Designing a minibinder against PurU

The binder covers an exposed strand and the neighboring, largely hydrophobic face of a helix on PurU, a formyl transferase domain-containing protein. All structures and outcomes here are computed rather than measured, so every verdict on binding is a prediction.

Target sequence: MRILSPNFVWRFPNRIINIHPSLLPAFPGALAYEQAYERGTKIIGVTAHYVTENLDQGPIIFQDSFKVSPDDTLESIKGSGKKLEANTLLRAAKMHLTNKLDVRWRKVHTKSK

Starting binder: SLEEERRRRVKVIWNNPDFAKMSDRQKMRIGNAVERALKADPELGGQVSVEIIPERTSIIFYQRRLRPGESQ

Computed backbone of the complex, before any changes:
Amino acid sequence: MRILSPNFVWRFPNRIINIHPSLLPAFPGALAYEQAYERGTKIIGVTAHYVTENLDQGPIIFQDSFKVSPDDTLESIKGSGKKLEANTLLRAAKMHLTNKLDVRWRKVHTKSK
Amino acid sequence: SLEEERRRRVKVIWNNPDFAKMSDRQKMRIGNAVERALKADPELGGQVSVEIIPERTSIIFYQRRLRPGESQ
């Protein structure tokens, strides 16, 4: 995981979206799929959020998930996660680019109109 | 205006360790697929571009207005 400098983040407030491979706030930081697999969670997901200077703590835009089956391995979970990451990225980018989001008090709200 | 165009731009950083292991070609294929999906969306009206920065572990997307003759 790469941490952006505070100066870079401050120049682009609410214009930088990160895709994190967990249902934040669960499993922040590195190796999130491995953490979820090791803990035996039955639902694994992905979070799109705006980047701030605080790692993995920016306002959440969109989350999605899949259920773990008894036959899943770490590798199959990572494969399913990769597909979900791409779709989560598309959804979050579209919501931002279509001006559907409003950030207030460190939270993302969907605009009513 | 330049401020209005800047507001419609977004950079997406994909800091997943598995993404960092992908080749530049794989990253470009993903970026192109995302760009195609966004360009097909009627709300965006085909006014989207995706910029891939090969030296990074991330993909940056943003919307910009195209100049006449710039895209086909």
């Amino acid at each position: 995981m790469r941490i952006l400098s505070p100066n870079f983040v401050w120049r682009f407030p609410n214009r930088i979206i990160n895709i994190h491979p967990s249902l934040l706030p669960a499993f922040p930081g590195a190796l999130a799929y491995e953490q979820a697999y090791e803990r035996g969670t039955k639902i694994i997901g992905v979070t799109a959020h705006y980047v701030t200077e605080n790692l993995d703590q920016g306002p959440i835009i969109f989350q999605d998930s899949f259920k773990v089956s008894p036959d899943d391995t770490l590798e199959s979970i990572k494969g399913s996660g990769k597909k979900l990451e791409a779709n989560t990225l598309l959804r979050a980018a579209k919501m931002h680019l279509t001006n559907k989001l409003d950030v207030r008090w460190r939270k993302v709200h969907t605009k009513s109109k | 205006s330049l401020e209005e165009e800047r507001r419609r731009r977004v950079k997406v950083i994909w800091n997943n360790p598995d993404f960092a292991k992908m080749s530049d070609r794989q990253k470009m294929r993903i970026g192109n697929a995302v760009e195609r999906a966004l360009k097909a969306d009627p709300e965006l009206g085909g006014q989207v571009s995706v910029e891939i920065i090969p030296e990074r572990t991330s993909i940056i997307f943003y919307q910009r207005r195209l100049r006449p003759g710039e895209s086909q």

At the start, the binder's first strand pairs with the backbone of target R15, I17 and I19. Its third helix and the following loop lie against target L90, K94, L97 and T98. Each step substitutes binder residues in the best design so far and is compared with that design.

1. Q: What do V10S and E43Y do together?

A: They are expected to hurt, and the binder can no longer be placed reliably. Strand residue V10 nestles against target R15, I17, H96 and L97, while loop residue E43 forms a salt bridge with target K100. Losing either the hydrophobic packing or the charge pair could be responsible.

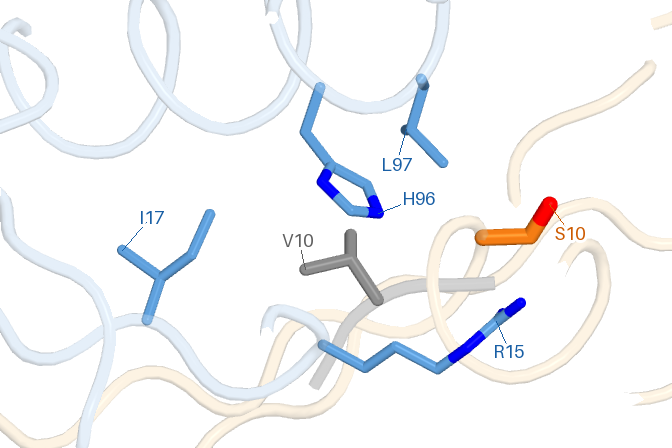
V10S is overlaid on the earlier pose, with the old side chain gray, the new one orange, and target R15, I17, H96 and L97 blue. Here and below, any dashes link polar atoms that lie close in one sampled model; the text counts only contacts that most of the models share.

2. Q: How does the loop substitution Q47R fare?

A: Little change is expected, and it is not kept. Neither side chain makes lasting contact with the target.

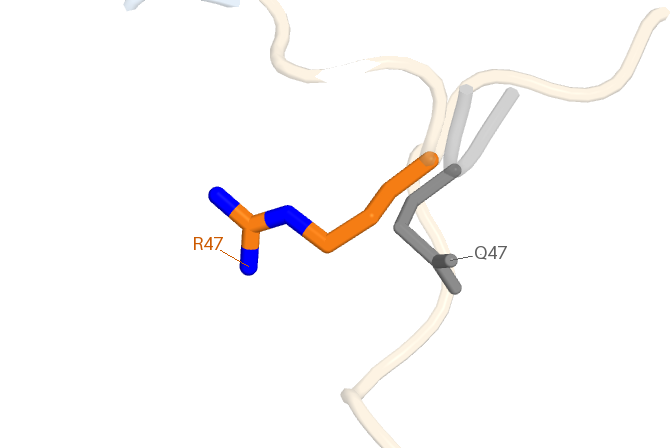
Q47R is shown, with no target residue near enough to draw.

3. Q: What follows from K11R with R56E?

A: The pair is expected to help and is carried forward. Strand position 11 keeps its backbone hydrogen bonds to target R15 and I17. Loop residue R56 grazes target R2, whereas E56 has no stable contact, so relief of charge repulsion is plausible. The pose also shifts, bringing binder N16 against target K82.

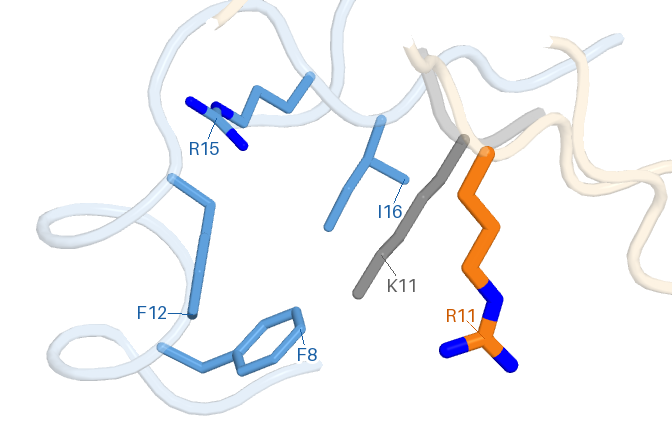
K11R is shown with target F8, F12, R15 and I16.

4. Q: What about D18L, in the second helix?

A: This substitution is expected to hurt. D18 forms a salt bridge with target K82, which leucine only brushes in a shifted pose. The lost charge pairing is the likely cost.

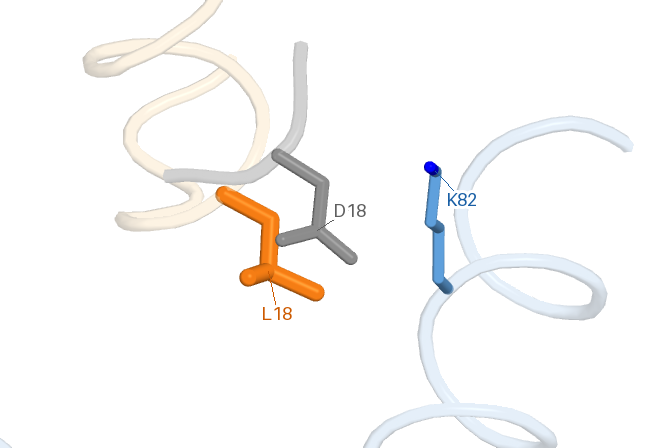
D18L is shown with target K82.

5. Q: How do L38F and F61Y affect the design?

A: They are expected to hurt badly, leaving no dependable pose. Helix residue L38 rests on target L90, and strand residue F61 on target L89, A93 and L97. Extra bulk or a buried hydroxyl may suit this nonpolar patch poorly, but the effects cannot be separated.

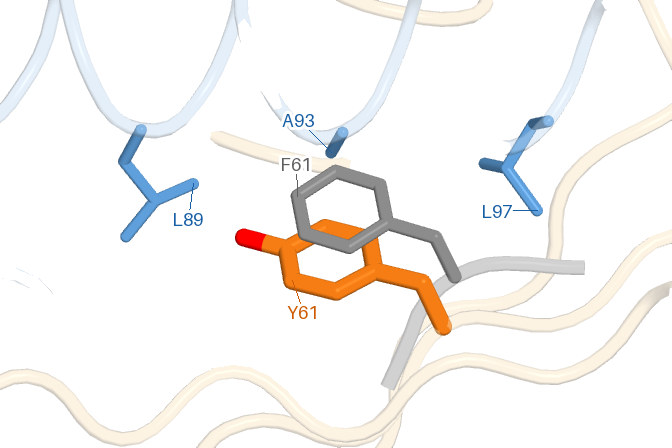
F61Y is shown with target L89, A93 and L97.

6. Q: What does the loop substitution N16H do?

A: It is expected to hurt, and the binder's placement becomes uncertain. N16 lies against target K82 and hydrogen-bonds to target E85, an arrangement the larger ring may be unable to reproduce.

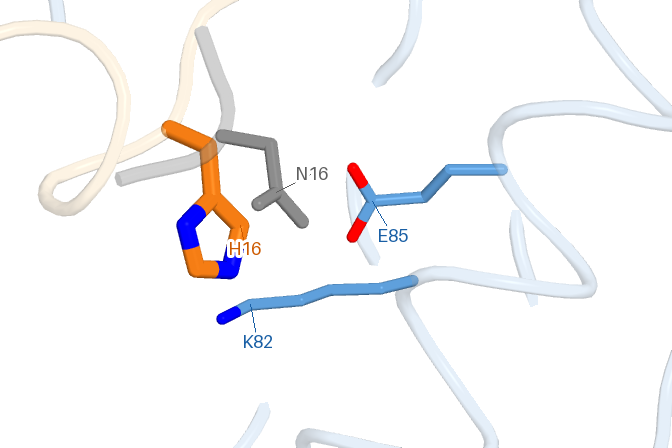
N16H is shown with target K82 and E85.

7. Q: What happens when E43K reverses a loop charge?

A: Predicted binding stays about level, so E43 remains. Its salt bridges to target K94 and K100 vanish, and the lysine sits near the like charge of K100 while still touching target T98. The pose shifts, and those bridges appear dispensable, perhaps because water competes for them.

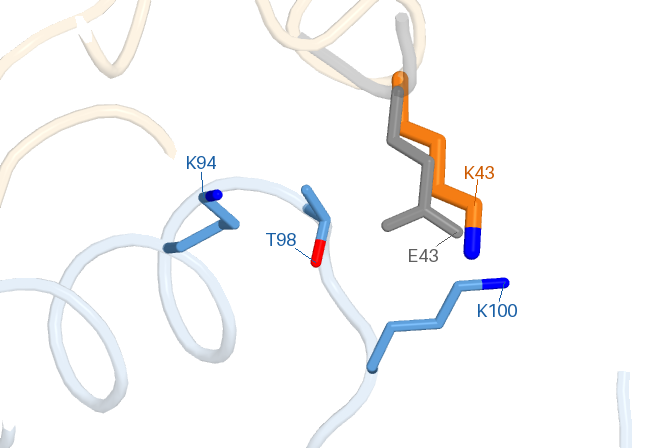
E43K is shown with target K94, T98 and K100.

8. Q: What comes of R11K, which restores the starting residue?

A: The reversal is expected to help and is kept. The pose shifts, but backbone bonds to target R15 and I17 persist, so the contacts do not explain the preference. R56E is now the only change from the start, which credits it with the gain in step 3.

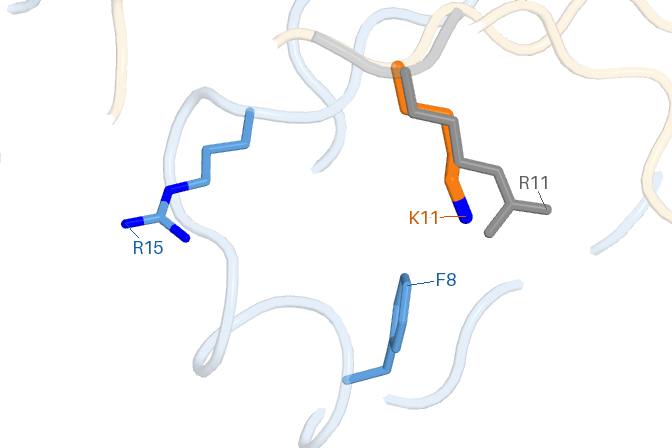
R11K is shown with target F8 and R15.

9. Q: How does R9K, just before the first strand, fare?

A: No real difference is expected, and R9 stays. Arginine sits near the like charge of target R15, while the equally positive lysine only skims target R15, H96 and L97.

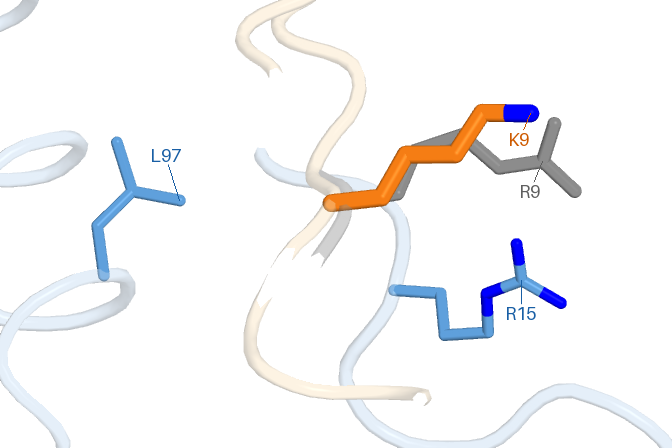
R9K is shown with target R15 and L97.

10. Q: What does V34I do in the third helix?

A: It is expected to help, and joins the best design so far. Both residues lean on target L90, and the added carbon may fill that hydrophobic contact better. Binder R7 also gains a backbone hydrogen bond to target H96.

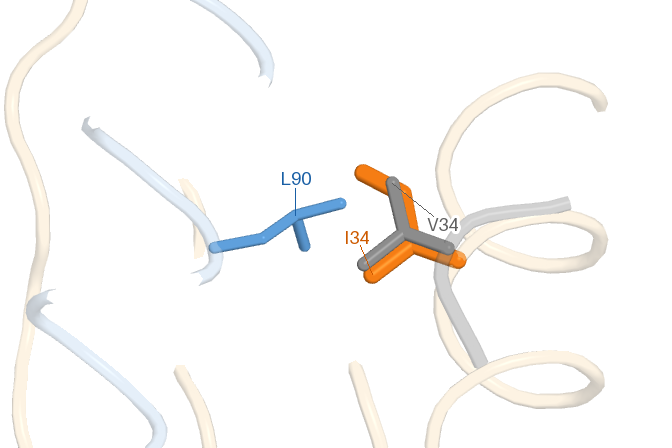
V34I is shown with target L90.

11. Q: What is the effect of V10A with D41R?

A: Together they are expected to hurt severely, and no reliable pose emerges. Alanine shortens the side chain lodged among target R15, I17, H96 and L97, while arginine reverses the loop charge that pairs with target K94. Either could contribute.

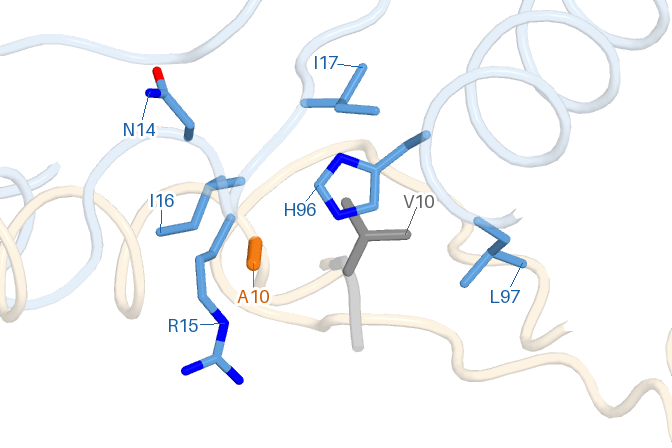
V10A is overlaid on the earlier pose, with target residues including R15, I17, H96 and L97.

12. Q: What about the loop neighbors E43R and L44Q?

A: These are expected to hurt greatly, leaving the binding position unresolved. E43 pairs with target K94, and L44 lies against target K94 and T98. Since step 7 tolerates a positive residue at 43, the polar replacement of leucine is the likelier cause, though it is not tested alone.

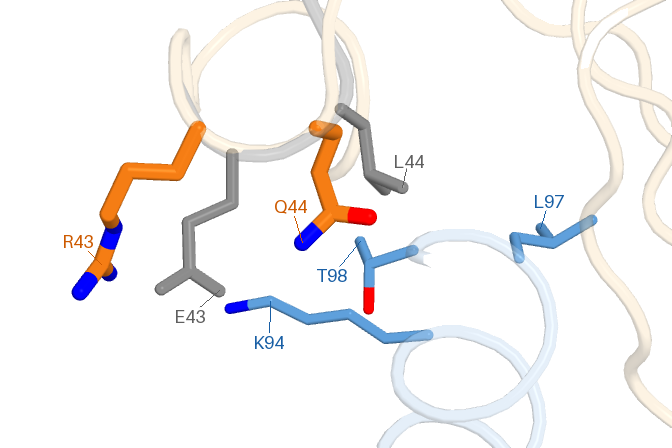
E43R and L44Q are overlaid on the earlier pose, with target K94, L97 and T98.

13. Q: How does L44F compare?

A: It is expected to be neutral and is not adopted. Phenylalanine keeps the contacts with target K94 and T98 and reaches target L97, suggesting room for a larger hydrophobic group but little reward.

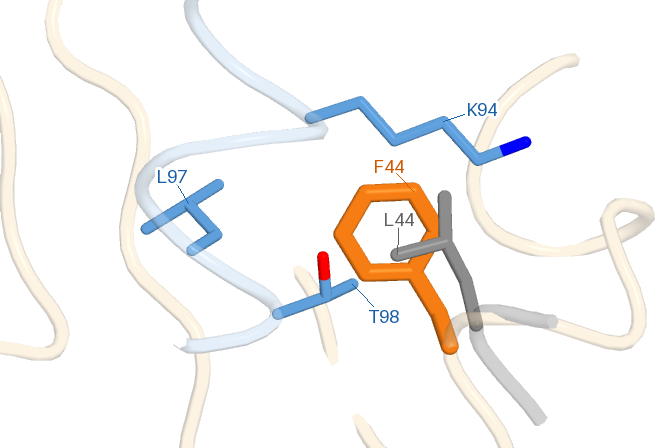
L44F is shown with target K94, L97 and T98.

14. Q: What do E4D and R6K do in the first helix?

A: Predicted binding hardly moves, and neither is kept. Position 4 loses a faint touch on target N99, position 6 trades its backbone hydrogen bond to target R15 for glancing contacts, and binder R7 loses its bond to target H96. These contacts seem peripheral.

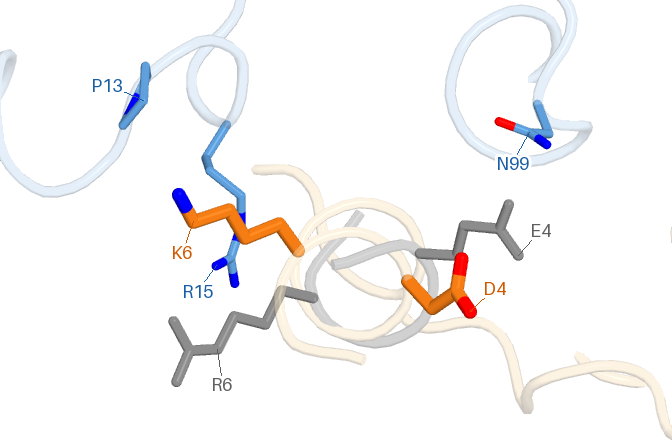
R6K and E4D are shown with target P13, R15 and N99.

15. Q: What results from V12I with E43S?

A: The combination is expected to hurt. Strand position 12 adds target A93 to its contacts with target I17, I19 and L89, but binder I34 leaves target L90, and serine gives up the salt bridge to target K94. Isoleucine may wedge the surfaces apart, although neither substitution is isolated.

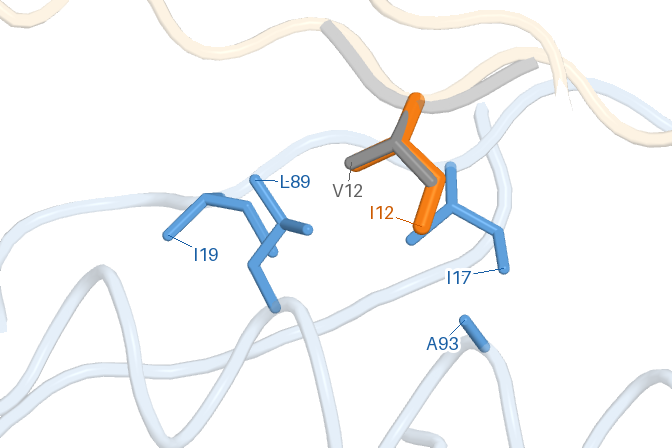
V12I is shown with target I17, I19, L89 and A93.

16. Q: What does N15H do at the end of the first strand?

A: It is expected to hurt sharply. Light contact moves from target M1 and R2 to target N18, while binder N16 loses its hold on target K82 and E85. That disturbance next door may explain the drop.

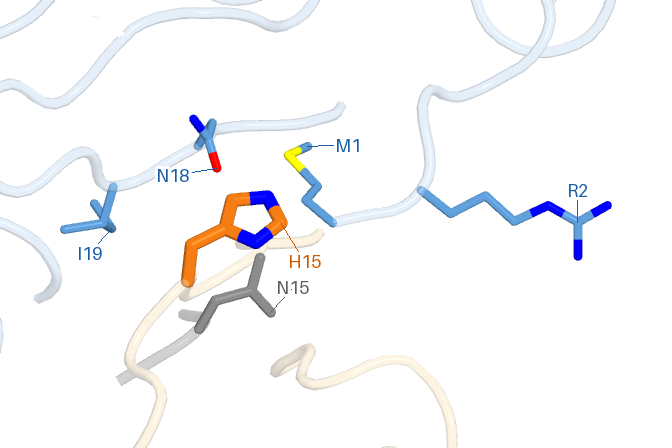
N15H is shown with target M1, R2, N18 and I19.

17. Q: How do V10I and D18E fare?

A: They are expected to leave binding much as it is, and are set aside. I10 keeps valine's contacts and adds target I16, while E18 preserves the salt bridge to target K82. Conserving each site's chemistry appears sufficient.

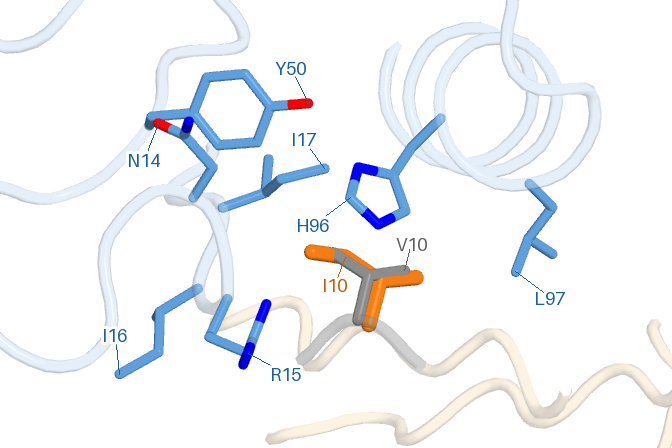
V10I is shown with target residues including I16, I17, H96 and L97.

18. Q: What happens with I13G, in the first strand?

A: Glycine is expected to hurt a great deal. Backbone bonds to target I17 and I19 survive, but packing against target I16 disappears, and binder N16 and I59 lose contact with target K82 and L89 respectively. Strand pairing probably needs side-chain support, and glycine's flexibility may add to the cost.

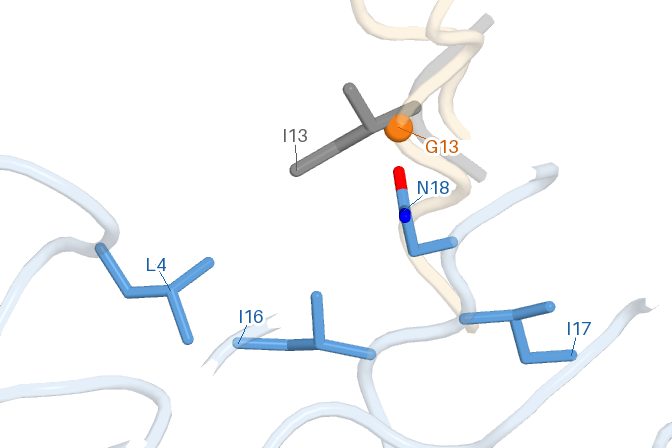
I13G is shown with target L4, I16, I17 and N18.

19. Q: What do N15H and T57D do together?

A: They are expected to help greatly, and both are kept. H15 grazes target M1 and E85 rather than M1 and R2, and loop position 57 has no stable contact before or after. Binder K11, I34 and A37 gain packing on target I16, A86 and L90 respectively, while other contacts lapse, including binder W14 on target I19. Only T57D distinguishes this design from step 16, so it makes the difference when H15 is present, though no direct contact explains why.

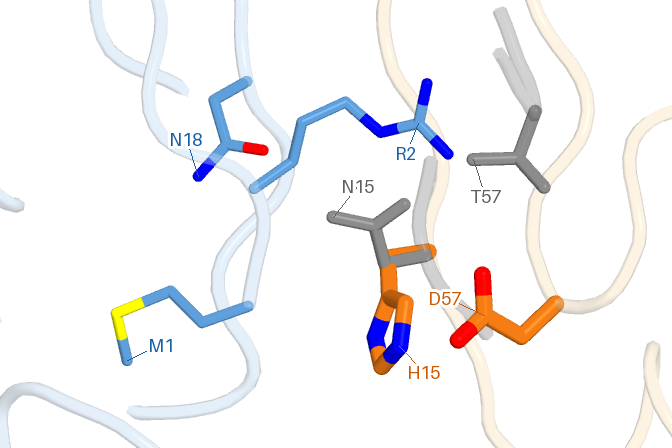
N15H and T57D are shown with target M1, R2 and N18.

The best design overall comes from step 19. It carries N15H, V34I, R56E and T57D, and is predicted to bind far better than the start, with a confidently modeled interface.

Final binder: SLEEERRRRVKVIWHNPDFAKMSDRQKMRIGNAIERALKADPELGGQVSVEIIPEEDSIIFYQRRLRPGESQ

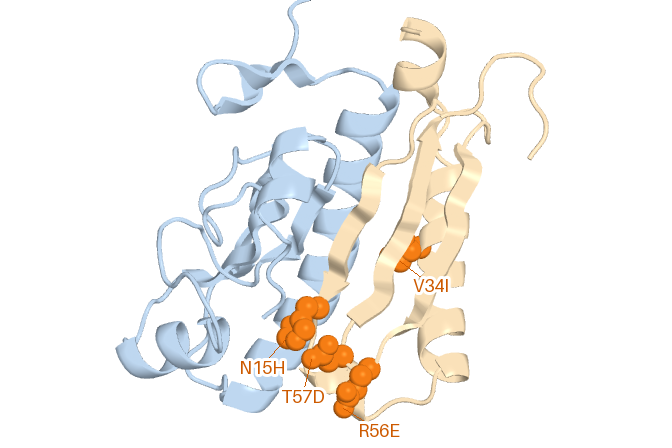
The final complex shows the target in pale blue and the binder in pale orange, with side chains changed from the start as orange spheres.

The predictions favor a binder strand that pairs with target R15, I17 and I19 through positions 11 and 13, supported by hydrophobic side chains: valine or isoleucine at 10, valine at 12 and isoleucine at 13. Lysine is preferred to arginine at 11. Against the target helix, they favor nonpolar packing from binder W14, I34, L38 and F61, with leucine or phenylalanine at 44.

Among polar residues, they favor binder N16 facing target E85, an acid at 18 facing target K82, and acids at 56 and 57. Binder D41 retains its bridge to target K94, while the charge at 43 seems negotiable. They disfavor glycine at 13, histidine at 16, leucine at 18 and H15 without D57. Less certainly, since these come from paired substitutions, they disfavor shrinking position 10, making 44 polar, reversing the charge at 41, or enlarging 12, 38 or 61.